The target is a type I restriction modification DNA specificity domain-containing protein from Bacteroidota.

Target sequence: MKVTLKDIYEIHTGLFARPEKLGDVTYLQARHFDEEGNLVCELEKDLSTSEINPKHILNQGDLLYAAKGNKNFAFLYTEGLVPAVASTSFFVLRPKVNQSIKKVVPEYMLWYLNQPKTMDYLKSMAKGTSMLSISKQTLADLEVEIPVESIQEKIGAINALRKQEKKIIHQLEVLKDQFIQSRLLKVIK

Starting minibinder: SDFKKIWQKYIDKMEKNSELVQSTDDDEDIIEYFNDTSDFRNKFFKELLKDLDEDFDDDDDDDD

Backbone model:
Amino acid sequence: MKVTLKDIYEIHTGLFARPEKLGDVTYLQARHFDEEGNLVCELEKDLSTSEINPKHILNQGDLLYAAKGNKNFAFLYTEGLVPAVASTSFFVLRPKVNQSIKKVVPEYMLWYLNQPKTMDYLKSMAKGTSMLSISKQTLADLEVEIPVESIQEKIGAINALRKQEKKIIHQLEVLKDQFIQSRLLKVIK
Amino acid sequence: SDFKKIWQKYIDKMEKNSELVQSTDDDEDIIEYFNDTSDFRNKFFKELLKDLDEDFDDDDDDDD
């Protein structure tokens, strides 16, 4: 079954704010992520929510889409992460409460939005001549394939587990290199 | 759900072998842990492909 993102998500731009030394939520910015959408630094609570509309506070299952510049990726917010607000570097995709559309598994959509084919399509629709960015409308109009829930869950789970596997493989490669370098050093005393 | 448990056991074994490599300075143990890791990764990849073929491959056309 094909639907558009706007059929399943409310989509809006992240909040402009200036982070502080102390706060009660983390202000998520593009610098916190690598090119593949992995968090690459410790997150600190650096934004006060006292004057911020609560709708900007991220909920379990919200997706962030990085649309600005050369970093384009989707990120799935989970409440196991610190409380957070997304910066203007992101569109926030918040699941609609709906009765007419199949349930969408968040991990499936994370996988779908990060597929090279999906990203290539979105980039092909990007506007601008010097700094291309993906518009909210382009994202909202994206057609997505929604299979039955059991297939979505399997795809999402395999993708998440493959990501864990890749981390361990990288660690093992680092260890192998350390072993080789240690043996090379012994040759020269 | 069952495949999630199988995947998790695989991930746990990889993690354990990464720890075992770090726990020794004996060359033969280190080589064995890398070889064991390669072997069970290859086995798991084969089983994953078989499982995906079973789940996504068939139109169910069981006629009575």

All structures and binding changes here are computed predictions, not laboratory measurements.

## Trial 1

The mutations are p.Gln8Glu in binder helix 1 and p.Arg41Lys, p.Asp51Gly and p.Phe56His in helix 2. Gln8 grazes target Leu161 and Gln164, Arg41 meets target Ile169, Asp51 salt-bridges target Lys154, and Phe56 covers target Ile151.

With these applied, predicted binding is greatly reduced. Lys41 only brushes the target and the other new residues lack steady contacts, suggesting that helix 2 loses its hold.

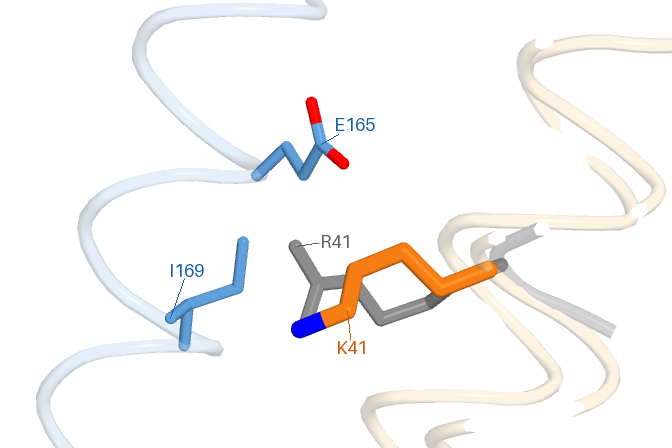
p.Arg41Lys, with the old side chain gray, the new one orange, and target Glu165 and Ile169 blue. In every panel, a dashed line is a polar contact in that particular model; the text follows the consensus of the predictions, so the two can differ.

## Trial 2

The starting design takes p.Phe3Tyr, p.Ile11Lys and p.Asp51Ser. In helix 1, Phe3 lies against target Lys154, Ala157 and Ile158, and Ile11 against target Gln164, Glu165 and Ile168. Asp51 pairs with target Lys154.

Bottom line: poorer predicted binding. Tyr3 keeps only target Ala157, Lys11 hardly reaches target Ile168, and the salt bridge disappears. Added polarity may suit these packing sites poorly.

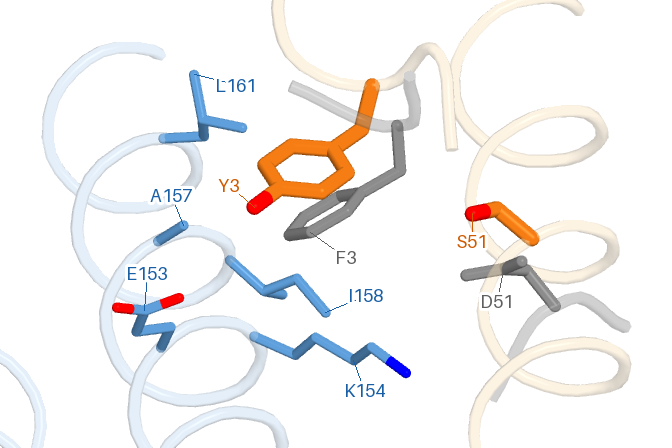
p.Phe3Tyr and p.Asp51Ser beside target Lys154, Ala157 and Ile158.

## Trial 3

This trial combines p.Glu15Lys in helix 1 with p.Asp27Ile, p.Ile30Trp and p.Phe34Trp in helix 2. Glu15 touches target Ile168, Asp27 and Ile30 share target Phe179, Asp27 salt-bridges target Arg183, and Phe34 rests on target Leu172, Leu175 and Lys176.

The set is predicted to impair binding severely. No reliable placement emerges; the tryptophans may be too bulky.

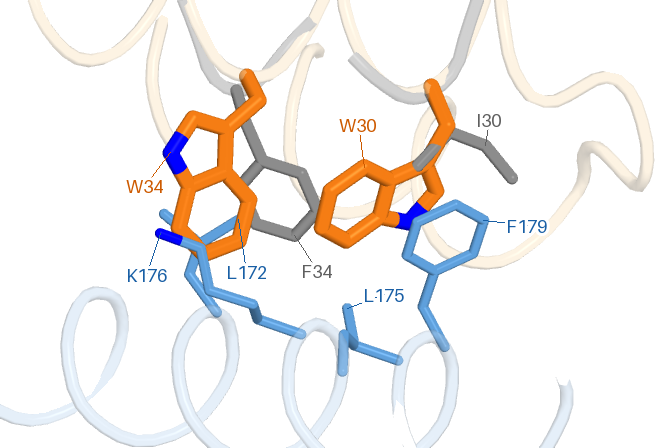
p.Phe34Trp and p.Ile30Trp overlaid on the earlier pose, with target Leu172, Leu175, Lys176 and Phe179.

## Trial 4

Next come p.Val21Ile, p.Phe34Tyr and p.Arg41Leu. Val21, in helix 1, shares target Leu175 with binder Phe34, while Arg41 contacts target Ile169.

With these applied, modelled binding falls sharply. The binder's position becomes uncertain, so contacts cannot explain the loss. Burying the Tyr34 hydroxyl is one possible cost.

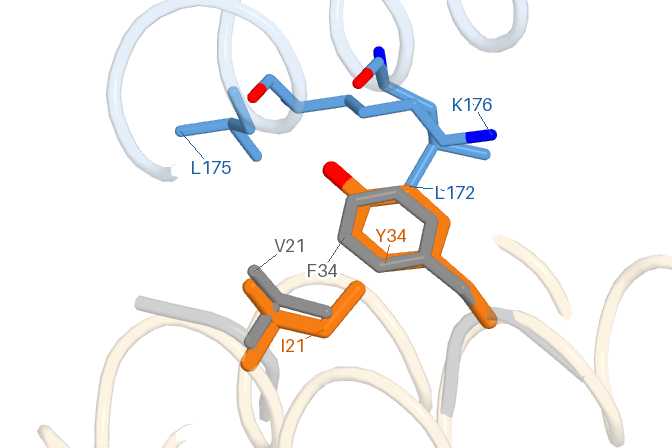
p.Phe34Tyr and p.Val21Ile overlaid on the earlier pose, with target Leu172, Leu175 and Lys176.

## Trial 5

Here p.Phe34Met and p.Phe56Val replace binder rings, the first lying on target Leu172, Leu175 and Lys176, the second on Ile151.

Bottom line on the pair: weaker computed binding. Met34 keeps the same partners but Val56 has none, so the shorter side chain at 56 is the likelier cause.

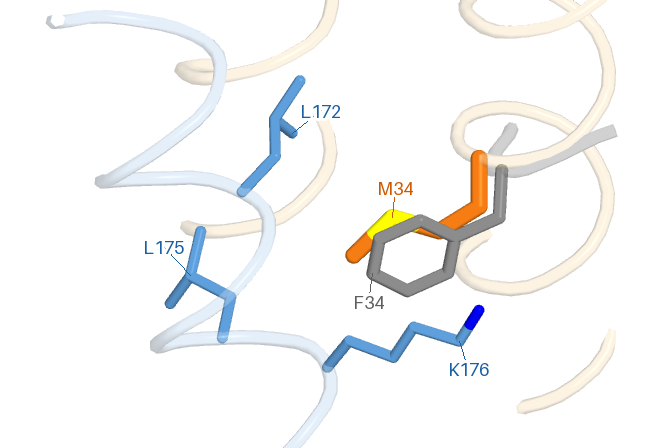
p.Phe34Met against target Leu172, Leu175 and Lys176.

## Trial 6

The mutations p.Glu15Gln and p.Arg41Leu alter residues touching target Ile168 and Ile169, respectively.

They are expected to impair binding. The pose shifts: Gln15 disengages, Leu41 meets target Glu165 and Ile168, and binder Phe3 leaves target Lys154 and Ile158. That distant loss may outweigh the new packing.

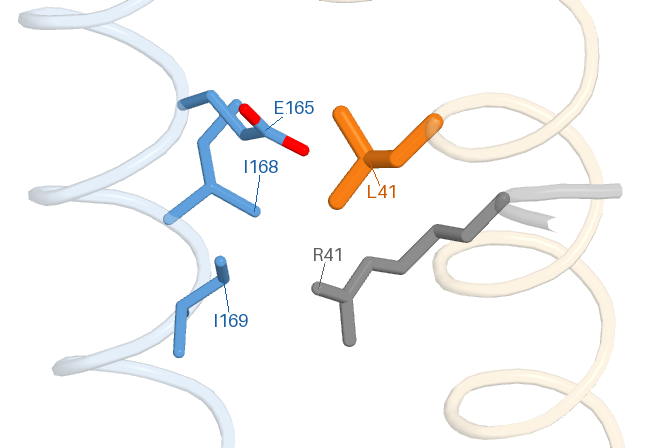
p.Arg41Leu near target Glu165, Ile168 and Ile169.

## Trial 7

The set is p.Tyr10Trp, p.Ile11Val, p.Asp27Asn and p.Asp55Glu. In helix 1, Tyr10 hydrogen-bonds to target Glu165, which Ile11 also touches. In helix 2, Asp27 and Asp55 pair with target Arg183 and Lys154, respectively.

With these applied, predicted binding is reduced. Trp10 packs without the hydrogen bond, Val11 only skims target Ile168, and Asn27 trades its salt bridge for a hydrogen bond and leaves target Phe179. Glu55 keeps its bridge and seems least responsible.

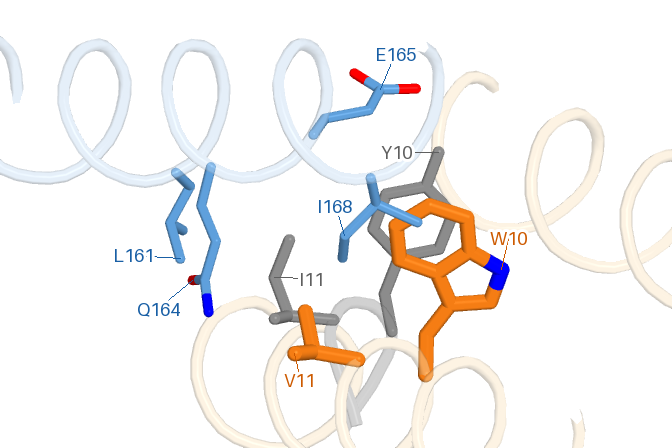
p.Ile11Val and p.Tyr10Trp with target Leu161, Gln164, Glu165 and Ile168.

## Trial 8

Helix 1 of the starting design takes p.Met14Leu and p.Ser18Leu. Met14 contacts target Glu165, Ile168 and Ile169; Ser18 hydrogen-bonds to target Gln171 and touches Leu172.

Bottom line: improved predicted binding, making this the best design so far. Leu14 keeps methionine's partners, while Leu18 spreads over target Ile168, Gln171 and Leu172. Covering this largely nonpolar patch plausibly repays the lost hydrogen bond. Both mutations carry forward.

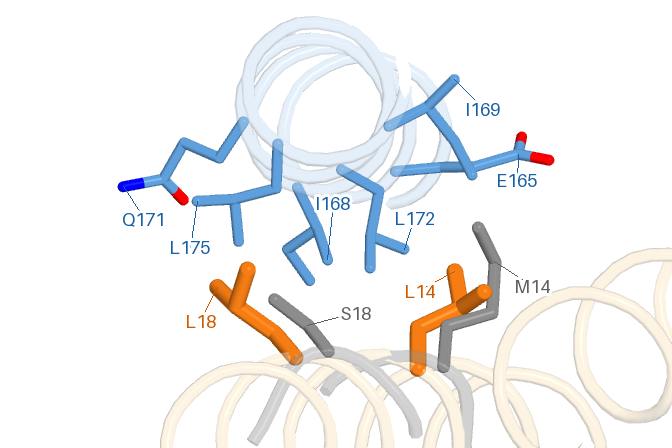
p.Met14Leu and p.Ser18Leu along target Ile168, Ile169, Gln171 and Leu172.

## Trial 9

The mutations are p.Phe3Lys and p.Asp27Trp. Phe3 covers target Lys154, Ala157 and Ile158, and Asp27 engages target Phe179 and Arg183.

The pair is predicted to impair binding greatly. Lys3 finds no lasting partner, and Trp27 packs but cannot form a salt bridge. Losing a nonpolar anchor and a charge pair probably loosens both ends of the interface.

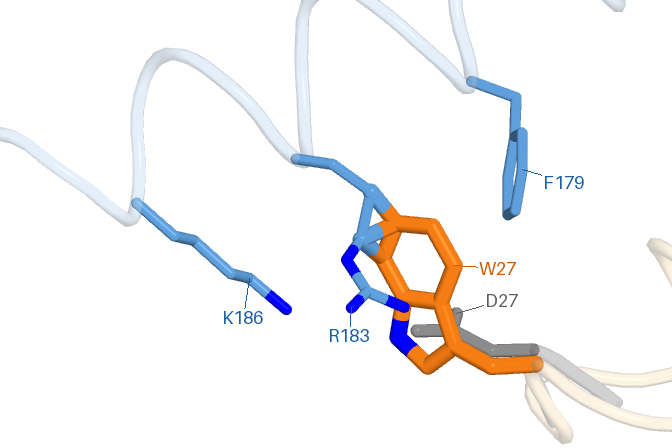
p.Asp27Trp beside target Phe179, Arg183 and Lys186.

## Trial 10

This trial applies p.Phe3Val, p.Tyr10Phe, p.Ile30Val and p.Arg41Met. Phe3 spans target Lys154, Ala157 and Ile158, and Ile30 meets target Phe179. Target Glu165 has a hydrogen bond from binder Tyr10 and, in this design, a salt bridge with Arg41.

With these applied, computed binding is reduced. Val3 retains only target Ile158, and Phe10 and Met41 lose those polar links, though Val30 keeps its partner. Poorer pairing of target Glu165 may contribute.

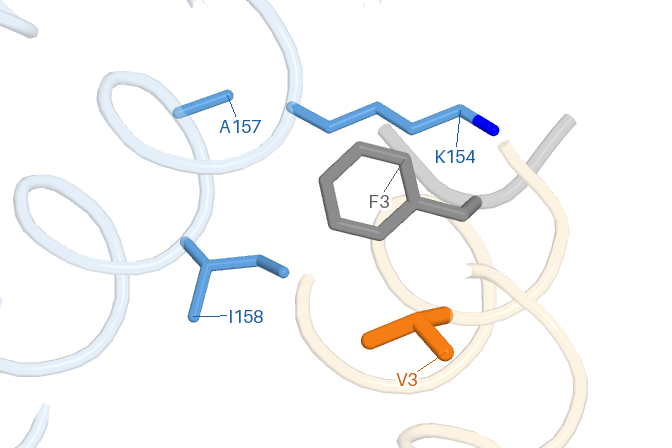
p.Phe3Val with target Lys154, Ala157 and Ile158.

## Trial 11

The set is p.Gln8Ser, p.Asp27Leu, p.Ile30Met and p.Asp59His. Gln8 grazes target Leu161, Asp27 and Ile30 touch target Phe179, and Asp27 bridges to target Arg183. Asp59, late in helix 2, has no steady partner.

Bottom line: much poorer predicted binding. Ser8 and His59 sit free, Met30 keeps its contact, and Leu27 touches target Arg183 without balancing its charge. The missing carboxylate is a plausible cause.

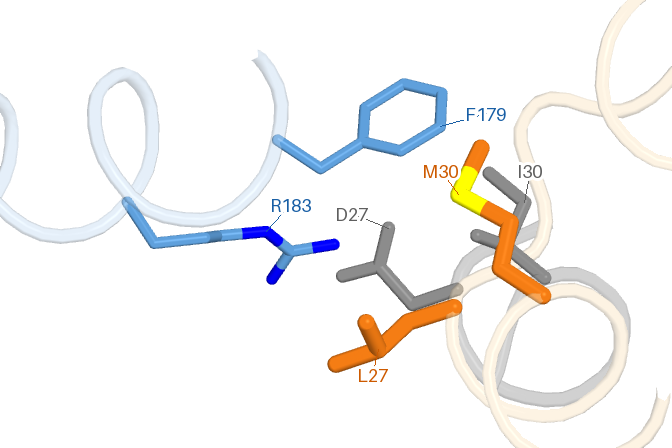
p.Asp27Leu and p.Ile30Met near target Phe179 and Arg183.

## Trial 12

Helix 1 takes p.Phe3Leu and p.Ile11Leu. Phe3 contacts target Lys154, Ala157 and Ile158; Ile11 contacts target Gln164 and Glu165.

The pair makes essentially no difference to modelled binding and is not kept. Leu3 holds only target Ile158 while Leu11 adds target Leu161, so loss and gain may cancel.

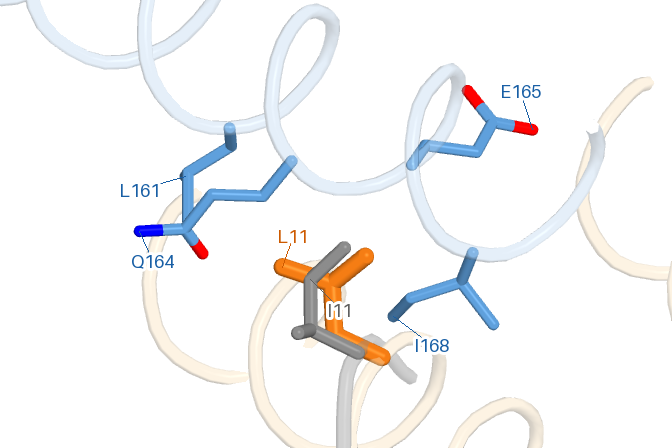
p.Ile11Leu among target Leu161, Gln164, Glu165 and Ile168.

## Trial 13

Next are p.Lys4Asp, p.Val21Ser, p.Asp27Asn and p.Phe34Val. Lys4, in helix 1, touches target Ala157, Val21 and Phe34 share target Leu175, and Asp27 pairs with target Arg183.

With these applied, predicted binding drops steeply. No dependable complex results. Smaller side chains at 21 and 34 might leave the target's leucines uncovered.

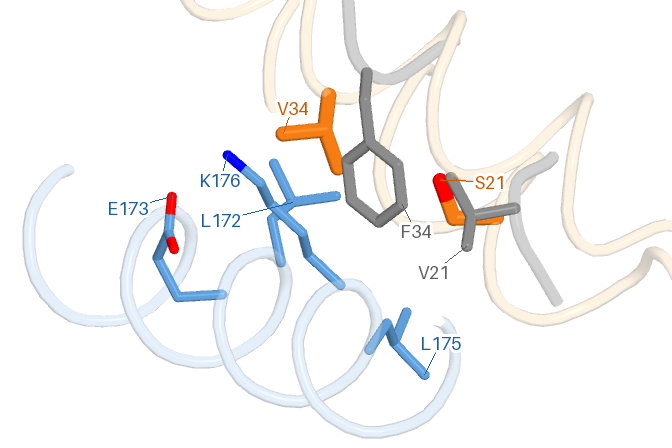
p.Phe34Val and p.Val21Ser with target Leu172, Leu175 and Lys176.

## Trial 14

The mutations are p.Lys4Gln, p.Leu14Lys and p.Phe56Tyr. Lys4 meets target Ala157, Leu14 lies on target Glu165, Ile168 and Ile169, and Phe56 currently touches target Lys154.

Bottom line: far weaker expected binding. The arrangement is unresolved, but placing a charge at 14 against the target's isoleucines is likely costly.

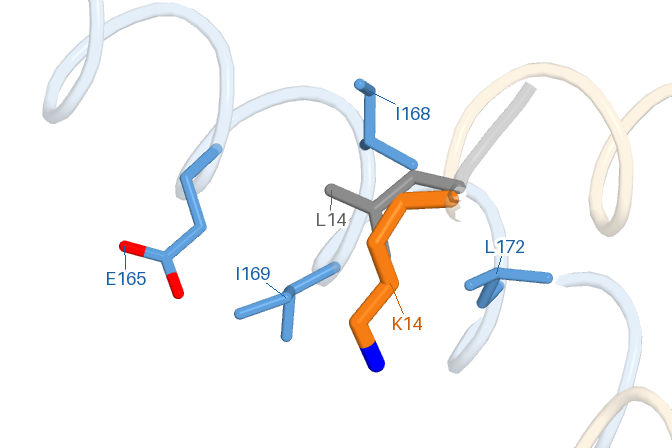
p.Leu14Lys near target Glu165, Ile168, Ile169 and Leu172.

## Trial 15

Here p.Leu18Ala and p.Gln22Tyr alter helix 1. Leu18 covers target Ile168, Gln171 and Leu172, and Gln22 touches target Leu175.

The pair is predicted to impair binding. Tyr22 keeps its partner, but Ala18 reaches only target Leu172, supporting the inference that position 18 benefits from nonpolar bulk.

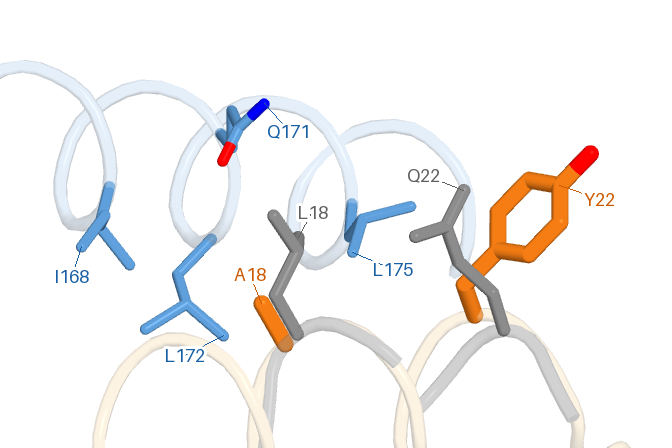
p.Leu18Ala and p.Gln22Tyr along target Ile168, Gln171, Leu172 and Leu175.

## Trial 16

The trial 8 design takes p.Trp7Tyr, p.Ile11Leu and p.Asp55Glu. Trp7, in helix 1, rests on target Ile158, Leu161 and Arg162. Ile11 meets target Gln164 and Glu165, and Asp55 now lacks a steady contact.

With these applied, predicted binding is enhanced, and all carry forward. Tyr7 keeps target Leu161 and hydrogen-bonds to Glu165, Leu11 adds target Ile168, and Glu55 salt-bridges target Lys154. The hydroxyl and longer acid may pair better with these charges, though no mutation is tested alone.

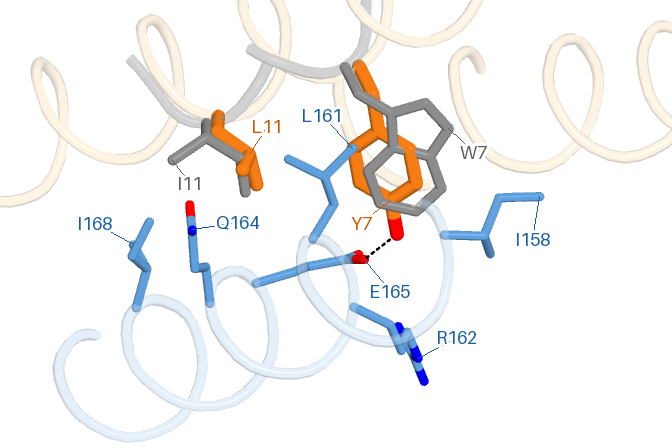
p.Ile11Leu and p.Trp7Tyr with target Leu161, Gln164, Glu165 and Ile168.

## Trial 17

The set is p.Ile6Lys in helix 1 with p.Thr37Val, p.Arg41Glu and p.Asp60Leu in helix 2. Ile6 and Asp60 have no lasting contacts, Thr37 skims target Ile169 and Leu172, and Arg41 touches target Ile169.

Bottom line: improved computed binding, and the set is kept. Val37 settles against target Leu172, Glu41 retains target Ile169, Leu60 brushes target Ile151, and Lys6 stays clear. Replacing threonine's hydroxyl with a methyl may suit the leucine surface, but individual contributions are unresolved.

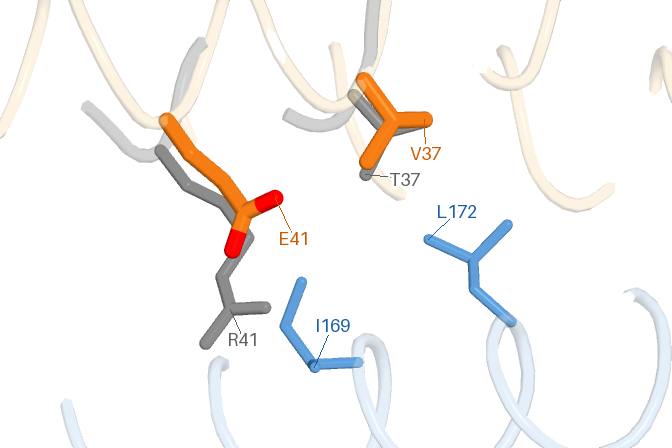
p.Thr37Val and p.Arg41Glu beside target Ile169 and Leu172.

## Final design

Trial 17 gives the overall best design, predicted to bind far better than the start.

Final sequence: SDFKKKYQKYLDKLEKNLELVQSTDDDEDIIEYFNDVSDFENKFFKELLKDLDEEFDDDLDDDD

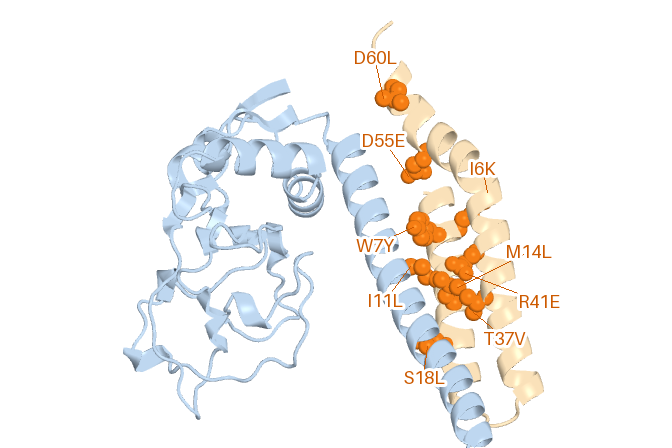
The final complex, with the target pale blue, the binder pale orange, and side chains changed from the start as orange spheres.

The predictions favor nonpolar cover along the target's helical stripe of Ile168, Ile169, Leu172, Leu175 and Phe179. The binder supplies leucines at 11, 14 and 18, aliphatic side chains at 21, 30, 31 and 37, and Phe34. At one end, binder Phe3 and Phe56 cover target Ile158, with Phe56 also reaching target Ile151 and Ile155.

They also favor partners for the target's charges: binder Tyr7 and Tyr10 for Glu165, binder Asp27 for Arg183, and binder Glu55 and Asp59 for Lys154. Binder position 41 need not be positive, and leucine at 3 is tolerated alongside Leu11.

The predictions disfavor lysine at binder positions 3, 11 or 14, small side chains at 3, 11, 18 or 56, losing the Tyr10 hydroxyl or Asp27 charge, and every tested replacement of Phe34 or Phe56. Because the mutations always come in groups, these single-position preferences remain inferences.